Minibinder substitutions against a Flammeovirga TetR-type protein

The target was an HTH tetR-type domain-containing protein from Flammeovirga.

Target sequence: MRPQKINDEELIKSIFQSIRSKGFDGVSIRDLEKCSGLKKASLYHRFPNGKIEMTQKVMAFVADWVSQNILSFLKDQNLDIETRLDKALENISLFYNNGEYTCLFKALSLENSYSIFDKELEKGMTNWIGAWEQFGIDKGLDPILAKENAVKVMIQIQGALTVSKVMKKNEVFTQTLKNIAQLYQL

Starting binder: MDELRRRLRGMTKGQLEMYMINPEEALKNVPGGERKRRSLRALLSSMSDYSPREIADAIVRILSS

Here is the predicted structure of the unmutated complex.
């Protein structure tokens, strides 16, 4: 028997795409075996609480990546406003592969998964909205408008991902990112 | 391929990490795609051993193989 080479953090990255594309209820243990290269017994040995634990760790990985690679740019005091937006939108586009992939907010908000992960989903959305709100304040918007625009941005991104997916037209997503820039007169 | 190399060499480790996660689905139906997916997964699992430039160059080698 060969020793396991993949650590738990890298294992979680390997299953992220499967959970993102199929959601909590749609992903099977067989799917997780395929993407991780580990058998069911090995997966449960590493993650005794099974699919819930693996999904929670995926959410934690995503929250950290989003914080470091998207939200941090919106709040970066060493960057001018235009550069903050450009870097954030570039990484939003990378994260969703130009609108081809859905997000965990949608993938985990259905049926049983919502009742299990509602606190993690709320925290994630609060962090996204908070970063856009701070960006608007730093741009010079009054606090009420900054909050309203932050919510609009998240509605537009989430709606564009759904519309782009259903219509199989990535330009819906890319045009939405341009519309967001125009919302801030950029 | 020179354009791809230039783009990837401009990326941070975090960007390269997400790039490697995303292309896996796009390679599903490409000739040699299964091998390329396995190679990207192996690189992804060992990212801590490499600089951003080494990762970028390895991605190009995998995708062009």
């Amino acid at each position: 028997m060969r020793p396991q080479k993949i650590n738990d953090e890298e294992l979680i990255k390997s299953i992220f795409q499967s959970i993102r594309s199929k959601g909590f209820d749609g992903v099977s243990i067989r799917d997780l075996e395929k993407c991780s290269g580990l058998k069911k017994a090995s997966l449960y040995h590493r993650f005794p609480n099974g699919k819930i634990e693996m999904t929670q760790k995926v959410m934690a990985f995503v929250a950290d990546w989003v914080s470091q690679n998207i939200l941090s740019f919106l709040k970066d005091q060493n960057l001018d406003i235009e550069t903050r937006l450009d870097k954030a939108l570039e990484n939003i586009s990378l994260f969703y592969n130009n609108g081809e992939y859905t997000c965990l907010f949608k993938a985990l908000s259905l049926e049983n998964s919502y009742s299990i992960f509602d606190k993690e989903l709320e925290k994630g959305m609060t962090n996204w909205i908070g970063a856009w709100e701070q960006f608007g304040i730093d741009k010079g918007l009054d606090p009420i408008l900054a909050k309203e625009n932050a919510v609009k941005v998240m509605i537009q991104i989430q709606g564009a991902l759904t519309v782009s997916k259903v219509m199989k037209k990535n330009e819906v997503f890319t045009q939405t990112l341009k519309n967001i820039a125009q919302l801030y007169q950029l | 391929m020179d354009e791809l190399r230039r783009r990837l060499r401009g990326m941070t480790k975090g960007q390269l990490e997400m790039y490697m996660i995303n292309p896996e689905e796009a390679l599903k139906n490409v000739p040699g795609g299964e091998r390329k997916r396995r190679s990207l997964r192996a690189l992804l699992s060992s990212m801590s051993d490499y600089s951003p430039r080494e990762i970028a160059d390895a991605i190009v080698r995998i995708l062009s193989s």

All structures and outcomes here were predicted by computation, and no binding was measured.

Step 1 changed the binder's leucine 44 to serine and serine 51 to threonine, and computed binding held about level. Leu44, in the third helix, had rested against the target's Lys13, and serine hydrogen-bonded to it instead, apparently an even trade. Loop position 51 stayed clear of the target. Neither substitution was kept.

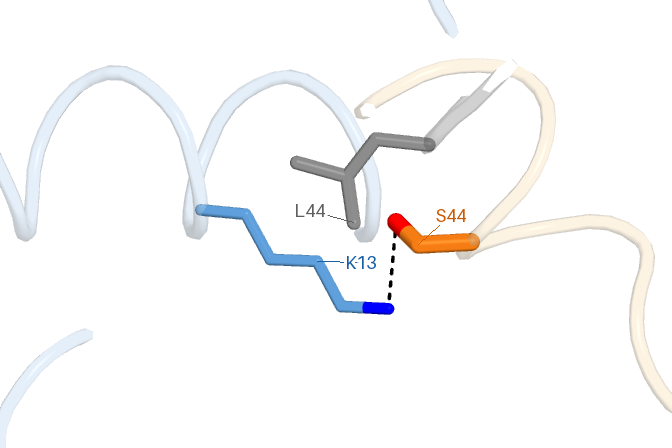
Leucine 44 to serine beside target Lys13, with the old side chain gray, the new one orange and the target blue. Each close-up shows one of several predicted models, with close polar atoms joined by dashes; some don't hold up in repeat predictions, and the text doesn't count them.

Step 2 changed asparagine 22 to glutamate and serine 46 to arginine. Computed binding went down sharply, and no reliable complex emerged. Asn22, in the binder's second helix, had hydrogen-bonded to target Arg20 and the backbone of Leu94 while lying against Asn97 and Tyr101. Glutamate's side chain cannot donate a hydrogen bond, a plausible cause, since binder Ser46 had only grazed target Glu10.

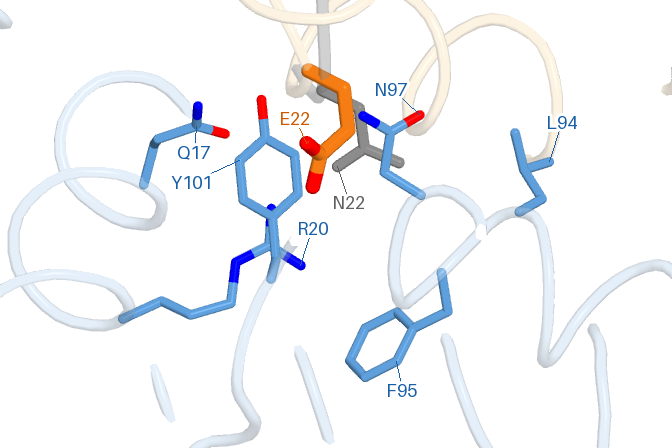
Asparagine 22 to glutamate, overlaid on the earlier pose near target Arg20, Leu94, Asn97 and Tyr101.

With glutamate 17 to arginine, asparagine 22 to threonine and glutamate 25 to aspartate, step 3 sent computed binding far down. The binder's placement became uncertain. Its Glu17 had formed a salt bridge with target Lys13, which arginine would tend to repel, and its Glu25 had leaned on target Tyr101. Threonine also lacks the amide of Asn22, so several causes were possible.

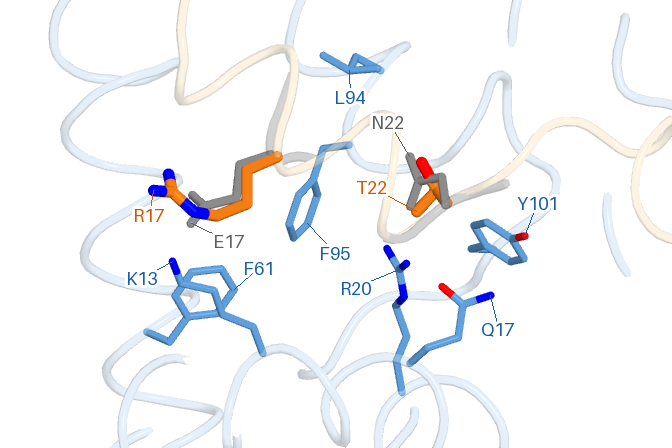
Asparagine 22 to threonine and glutamate 17 to arginine, overlaid on the earlier pose near target Lys13, Arg20, Phe61 and Tyr101.

In step 4, methionine 18 to glycine and glutamate 25 to valine took computed binding down steeply. Again no dependable pose appeared. Binder Met18 had nestled among the target's Phe16, Trp65, Leu94 and Phe95. Glycine would leave that hydrophobic patch uncovered and loosen the helix, probably a greater loss than binder Glu25's contact with target Tyr101.

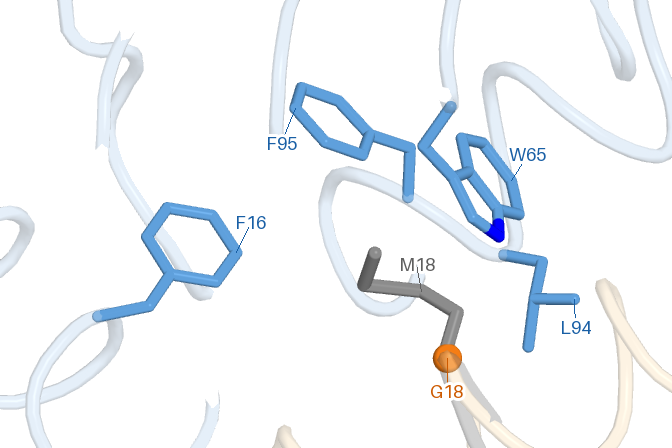
Methionine 18 to glycine, overlaid on the earlier pose near target Phe16, Trp65, Leu94 and Phe95.

Step 5 paired tyrosine 19 to arginine with asparagine 22 to leucine, and computed binding went down. The model could not place the binder with confidence. Leucine resembles asparagine in shape, but its side chain forms no hydrogen bonds, and arginine put a charge where binder Tyr19 had covered target Leu94. Either could have contributed.

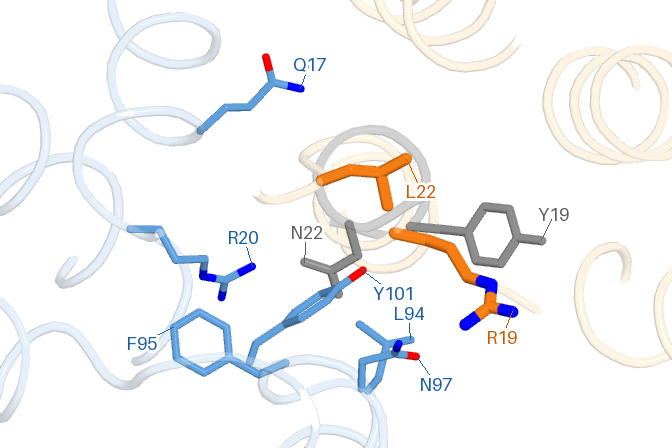
Asparagine 22 to leucine and tyrosine 19 to arginine, with target Arg20, Leu94, Asn97 and Tyr101.

Step 6, arginine 7 to lysine and glutamate 25 to methionine, left computed binding essentially unchanged. Position 7, in the binder's first helix, made no lasting contact either way. Binder Met25 gave up the contact with target Tyr101, suggesting that glutamate had gained little from it. The starting binder remained the best design so far.

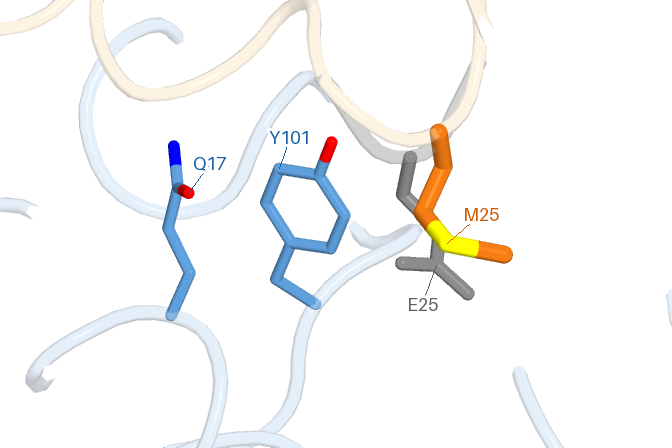
Glutamate 25 to methionine near target Gln17 and Tyr101.

Step 7 combined proline 23 to glutamine, glutamate 25 to glutamine and lysine 28 to aspartate, and computed binding went up sharply. Binder Gln25 still lay against target Tyr101, and its amide added a hydrogen bond to target Gln17, which binder Glu24 now touched too. Positions 23 and 28 stayed out of contact, though removing a proline may have steadied the second helix, so the credit could not be divided. This became the best design so far, carrying all three substitutions forward.

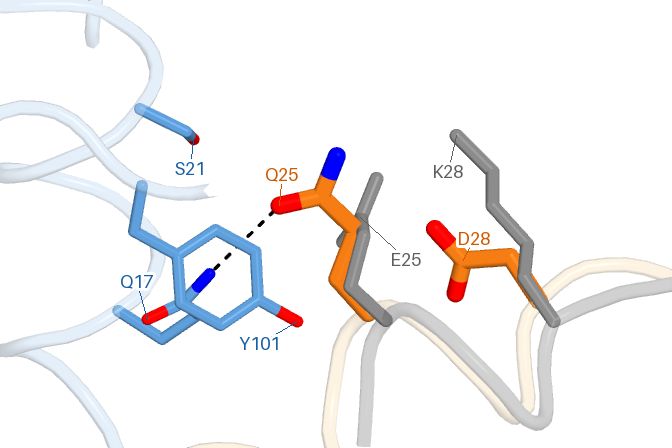
Glutamate 25 to glutamine and lysine 28 to aspartate, with target Gln17, Ser21 and Tyr101.

Step 8 brought asparagine 22 to alanine and arginine 41 to lysine, and computed binding went a long way down. No trustworthy pose remained. Alanine could not supply the side-chain hydrogen bonds to target Arg20 and Leu94. Binder Arg41, in the third helix, had touched target Ser14 and hydrogen-bonded to the backbone of Cys35, so its replacement may also have mattered.

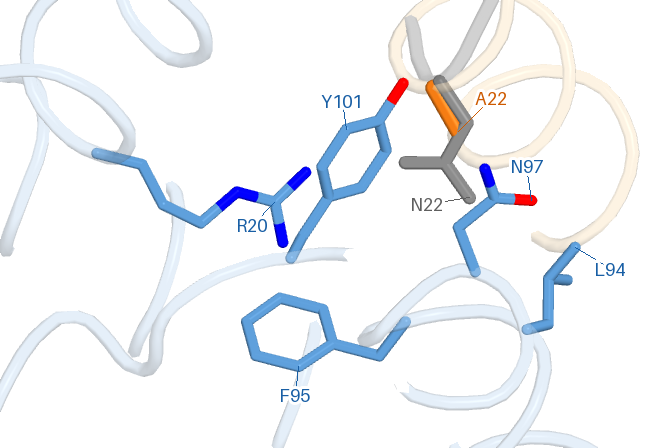
Asparagine 22 to alanine among target Arg20, Leu94, Asn97 and Tyr101.

After glutamate 17 to aspartate, isoleucine 21 to valine and glutamate 24 to proline in step 9, computed binding went down. Binder Asp17 kept the salt bridge with target Lys13, but neither it nor the shortened Val21 reached target Phe61. Binder Pro24 lost touch with target Gln17 and may have strained the helix. Binder Met18 picked up contact with the Phe61 ring, apparently without making up the difference.

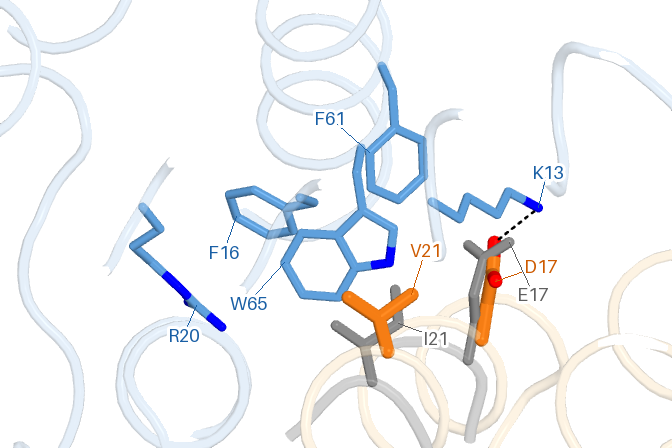
Isoleucine 21 to valine and glutamate 17 to aspartate, with target Lys13, Phe16 and Phe61.

Step 10 changed alanine 26 to phenylalanine and leucine 44 to valine; computed binding went down. The new ring only brushed target Asn97, Glu100 and Tyr101, adding bulk with little burial. Binder Val44 settled against target Lys13, while binder Glu24 parted from target Gln17. These small shifts did not clearly explain the decline.

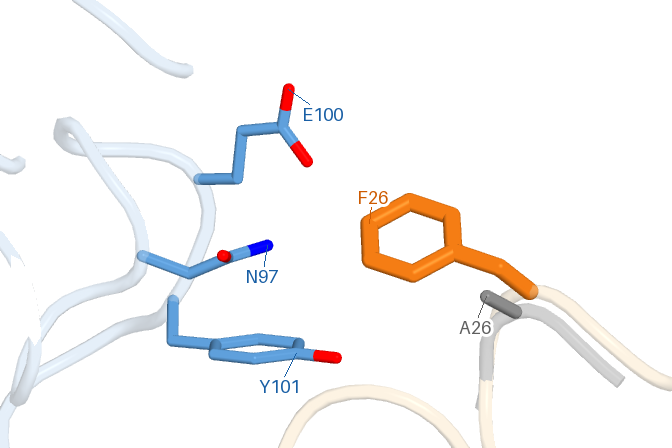
Alanine 26 to phenylalanine near target Asn97, Glu100 and Tyr101.

In step 11, glycine 14 to tyrosine, methionine 18 to phenylalanine and glutamate 34 to aspartate drove computed binding down heavily. Binder Tyr14 kept the backbone hydrogen bond to target Trp65 and reached Gln68 and Asn69. Binder Phe18 gained target Phe61, but no longer touched Leu94 as methionine had, and position 34 made no contact. Elsewhere, binder Glu17, Glu24 and Ser45 lost contacts, so the two rigid rings may have shifted the binder from its seat.

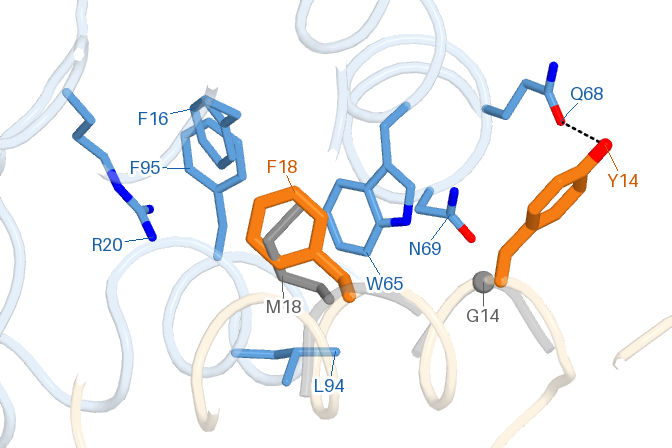
Methionine 18 to phenylalanine and glycine 14 to tyrosine, with target Phe16, Trp65, Gln68, Asn69 and Leu94.

Step 12 changed glutamate 17 to methionine and asparagine 29 to glycine, and computed binding went up. Binder Met17 lay against target Lys13 and Phe61 without the old salt bridge, and binder Met18, Tyr19 and Ile21 gained contacts with target Phe61, Leu94 and Gln17, respectively. A nonpolar chain may suit the aromatic ring better than a carboxylate, although Gly29, in a binder loop away from the target, could also have helped. Both substitutions joined the best design so far.

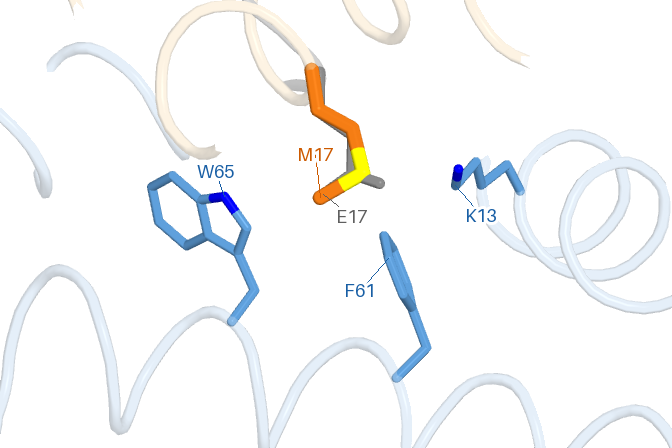
Glutamate 17 to methionine beside target Lys13, Phe61 and Trp65.

With glutamine 15 to leucine, isoleucine 21 to threonine and glutamate 24 to leucine, step 13 sent computed binding down. Binder Leu15 spread onto target Trp65 and Asn69 but forfeited a hydrogen bond to Asn91. Binder Thr21 retained only target Phe16, losing Lys13, Gln17 and Phe61, and binder Leu24 could not keep glutamate's hydrogen bond to target Gln17. Those losses seemed to outweigh the added nonpolar contact.

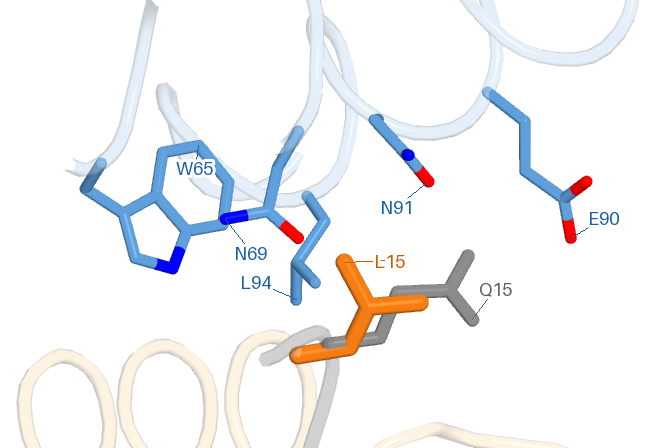
Glutamine 15 to leucine among target Trp65, Asn69, Asn91 and Leu94.

Step 14 made glutamate 24 to isoleucine and glutamine 25 to asparagine, and computed binding went down. Both new residues still touched target Gln17, but neither hydrogen-bonded to it. Binder Gln25 had by then bridged target Arg20 and the backbone of Gln17, and asparagine, one carbon shorter, probably could not reach as far.

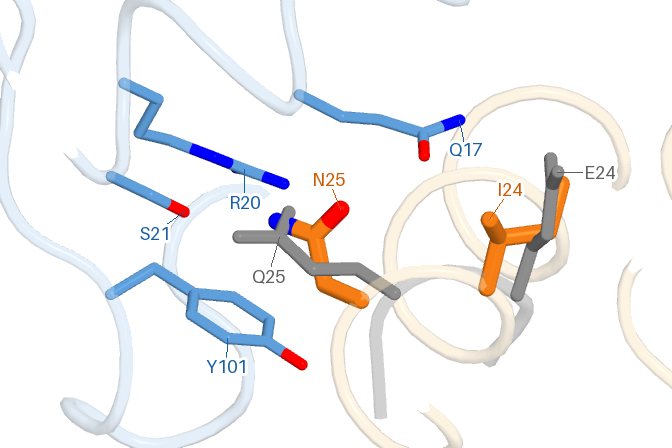
Glutamine 25 to asparagine and glutamate 24 to isoleucine, with target Gln17, Arg20 and Tyr101.

In step 15, asparagine 22 to arginine and glutamine 25 to phenylalanine pulled computed binding far down. The prediction gave no credible pose. Both binder amides that had hydrogen-bonded to target Arg20 were gone, and the bulky replacements may have crowded the site, with arginine also bringing a like charge.

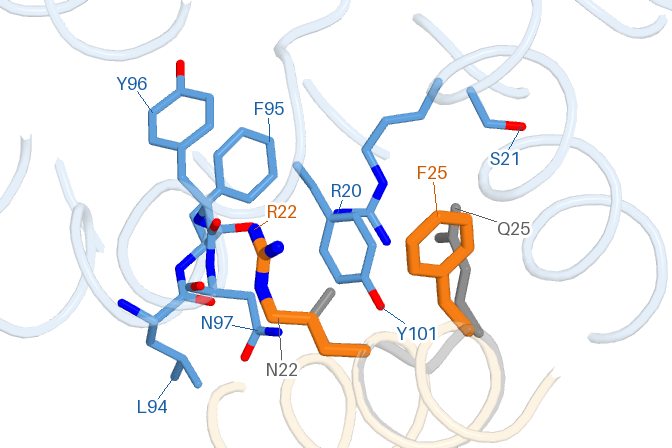
Asparagine 22 to arginine and glutamine 25 to phenylalanine, overlaid on the earlier pose near target Arg20, Leu94 and Tyr101.

The best design overall came from step 12 and differed from the start at Met17, Gln23, Gln25, Asp28 and Gly29. Its computed binding was far above the starting binder's, and its interface was confidently predicted.

Final binder: MDELRRRLRGMTKGQLMMYMINQEQALDGVPGGERKRRSLRALLSSMSDYSPREIADAIVRILSS

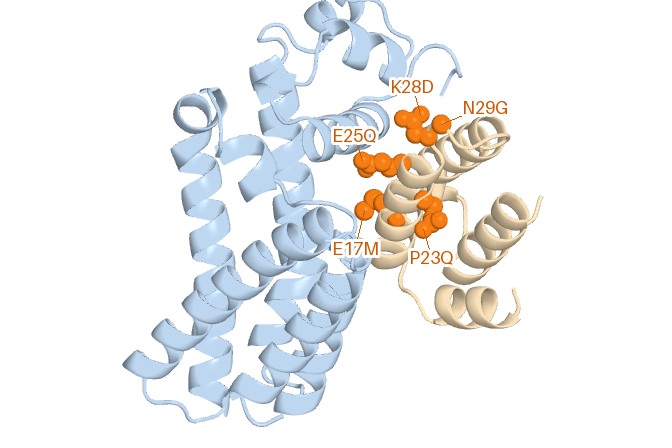
The final complex, with the target pale blue, the binder pale orange and the side chains that differ from the start as orange spheres.

Overall, the predictions favored an interface carried by the binder's second helix. They preferred flexible methionines at 17 and 18 and a full-sized isoleucine at 21, together covering target Phe16, Phe61, Trp65, Leu94 and Phe95. Around these, they favored a small Gly14 beside target Trp65, Tyr19 on target Leu94, and hydrogen-bonding side chains: Gln15 for target Asn91, Glu24 for target Gln17, and Gln25 for target Gln17 and Arg20. Binder Asn22 appeared especially important, since every variant that replaced it lost a reliable pose.

The predictions disfavored designs with smaller side chains at binder positions 18 or 21, added aromatic bulk at 14, 18 or 26, or nonpolar replacements at 15, 22 or 24. Substitutions always came in groups, so each of these single-position preferences remained an inference.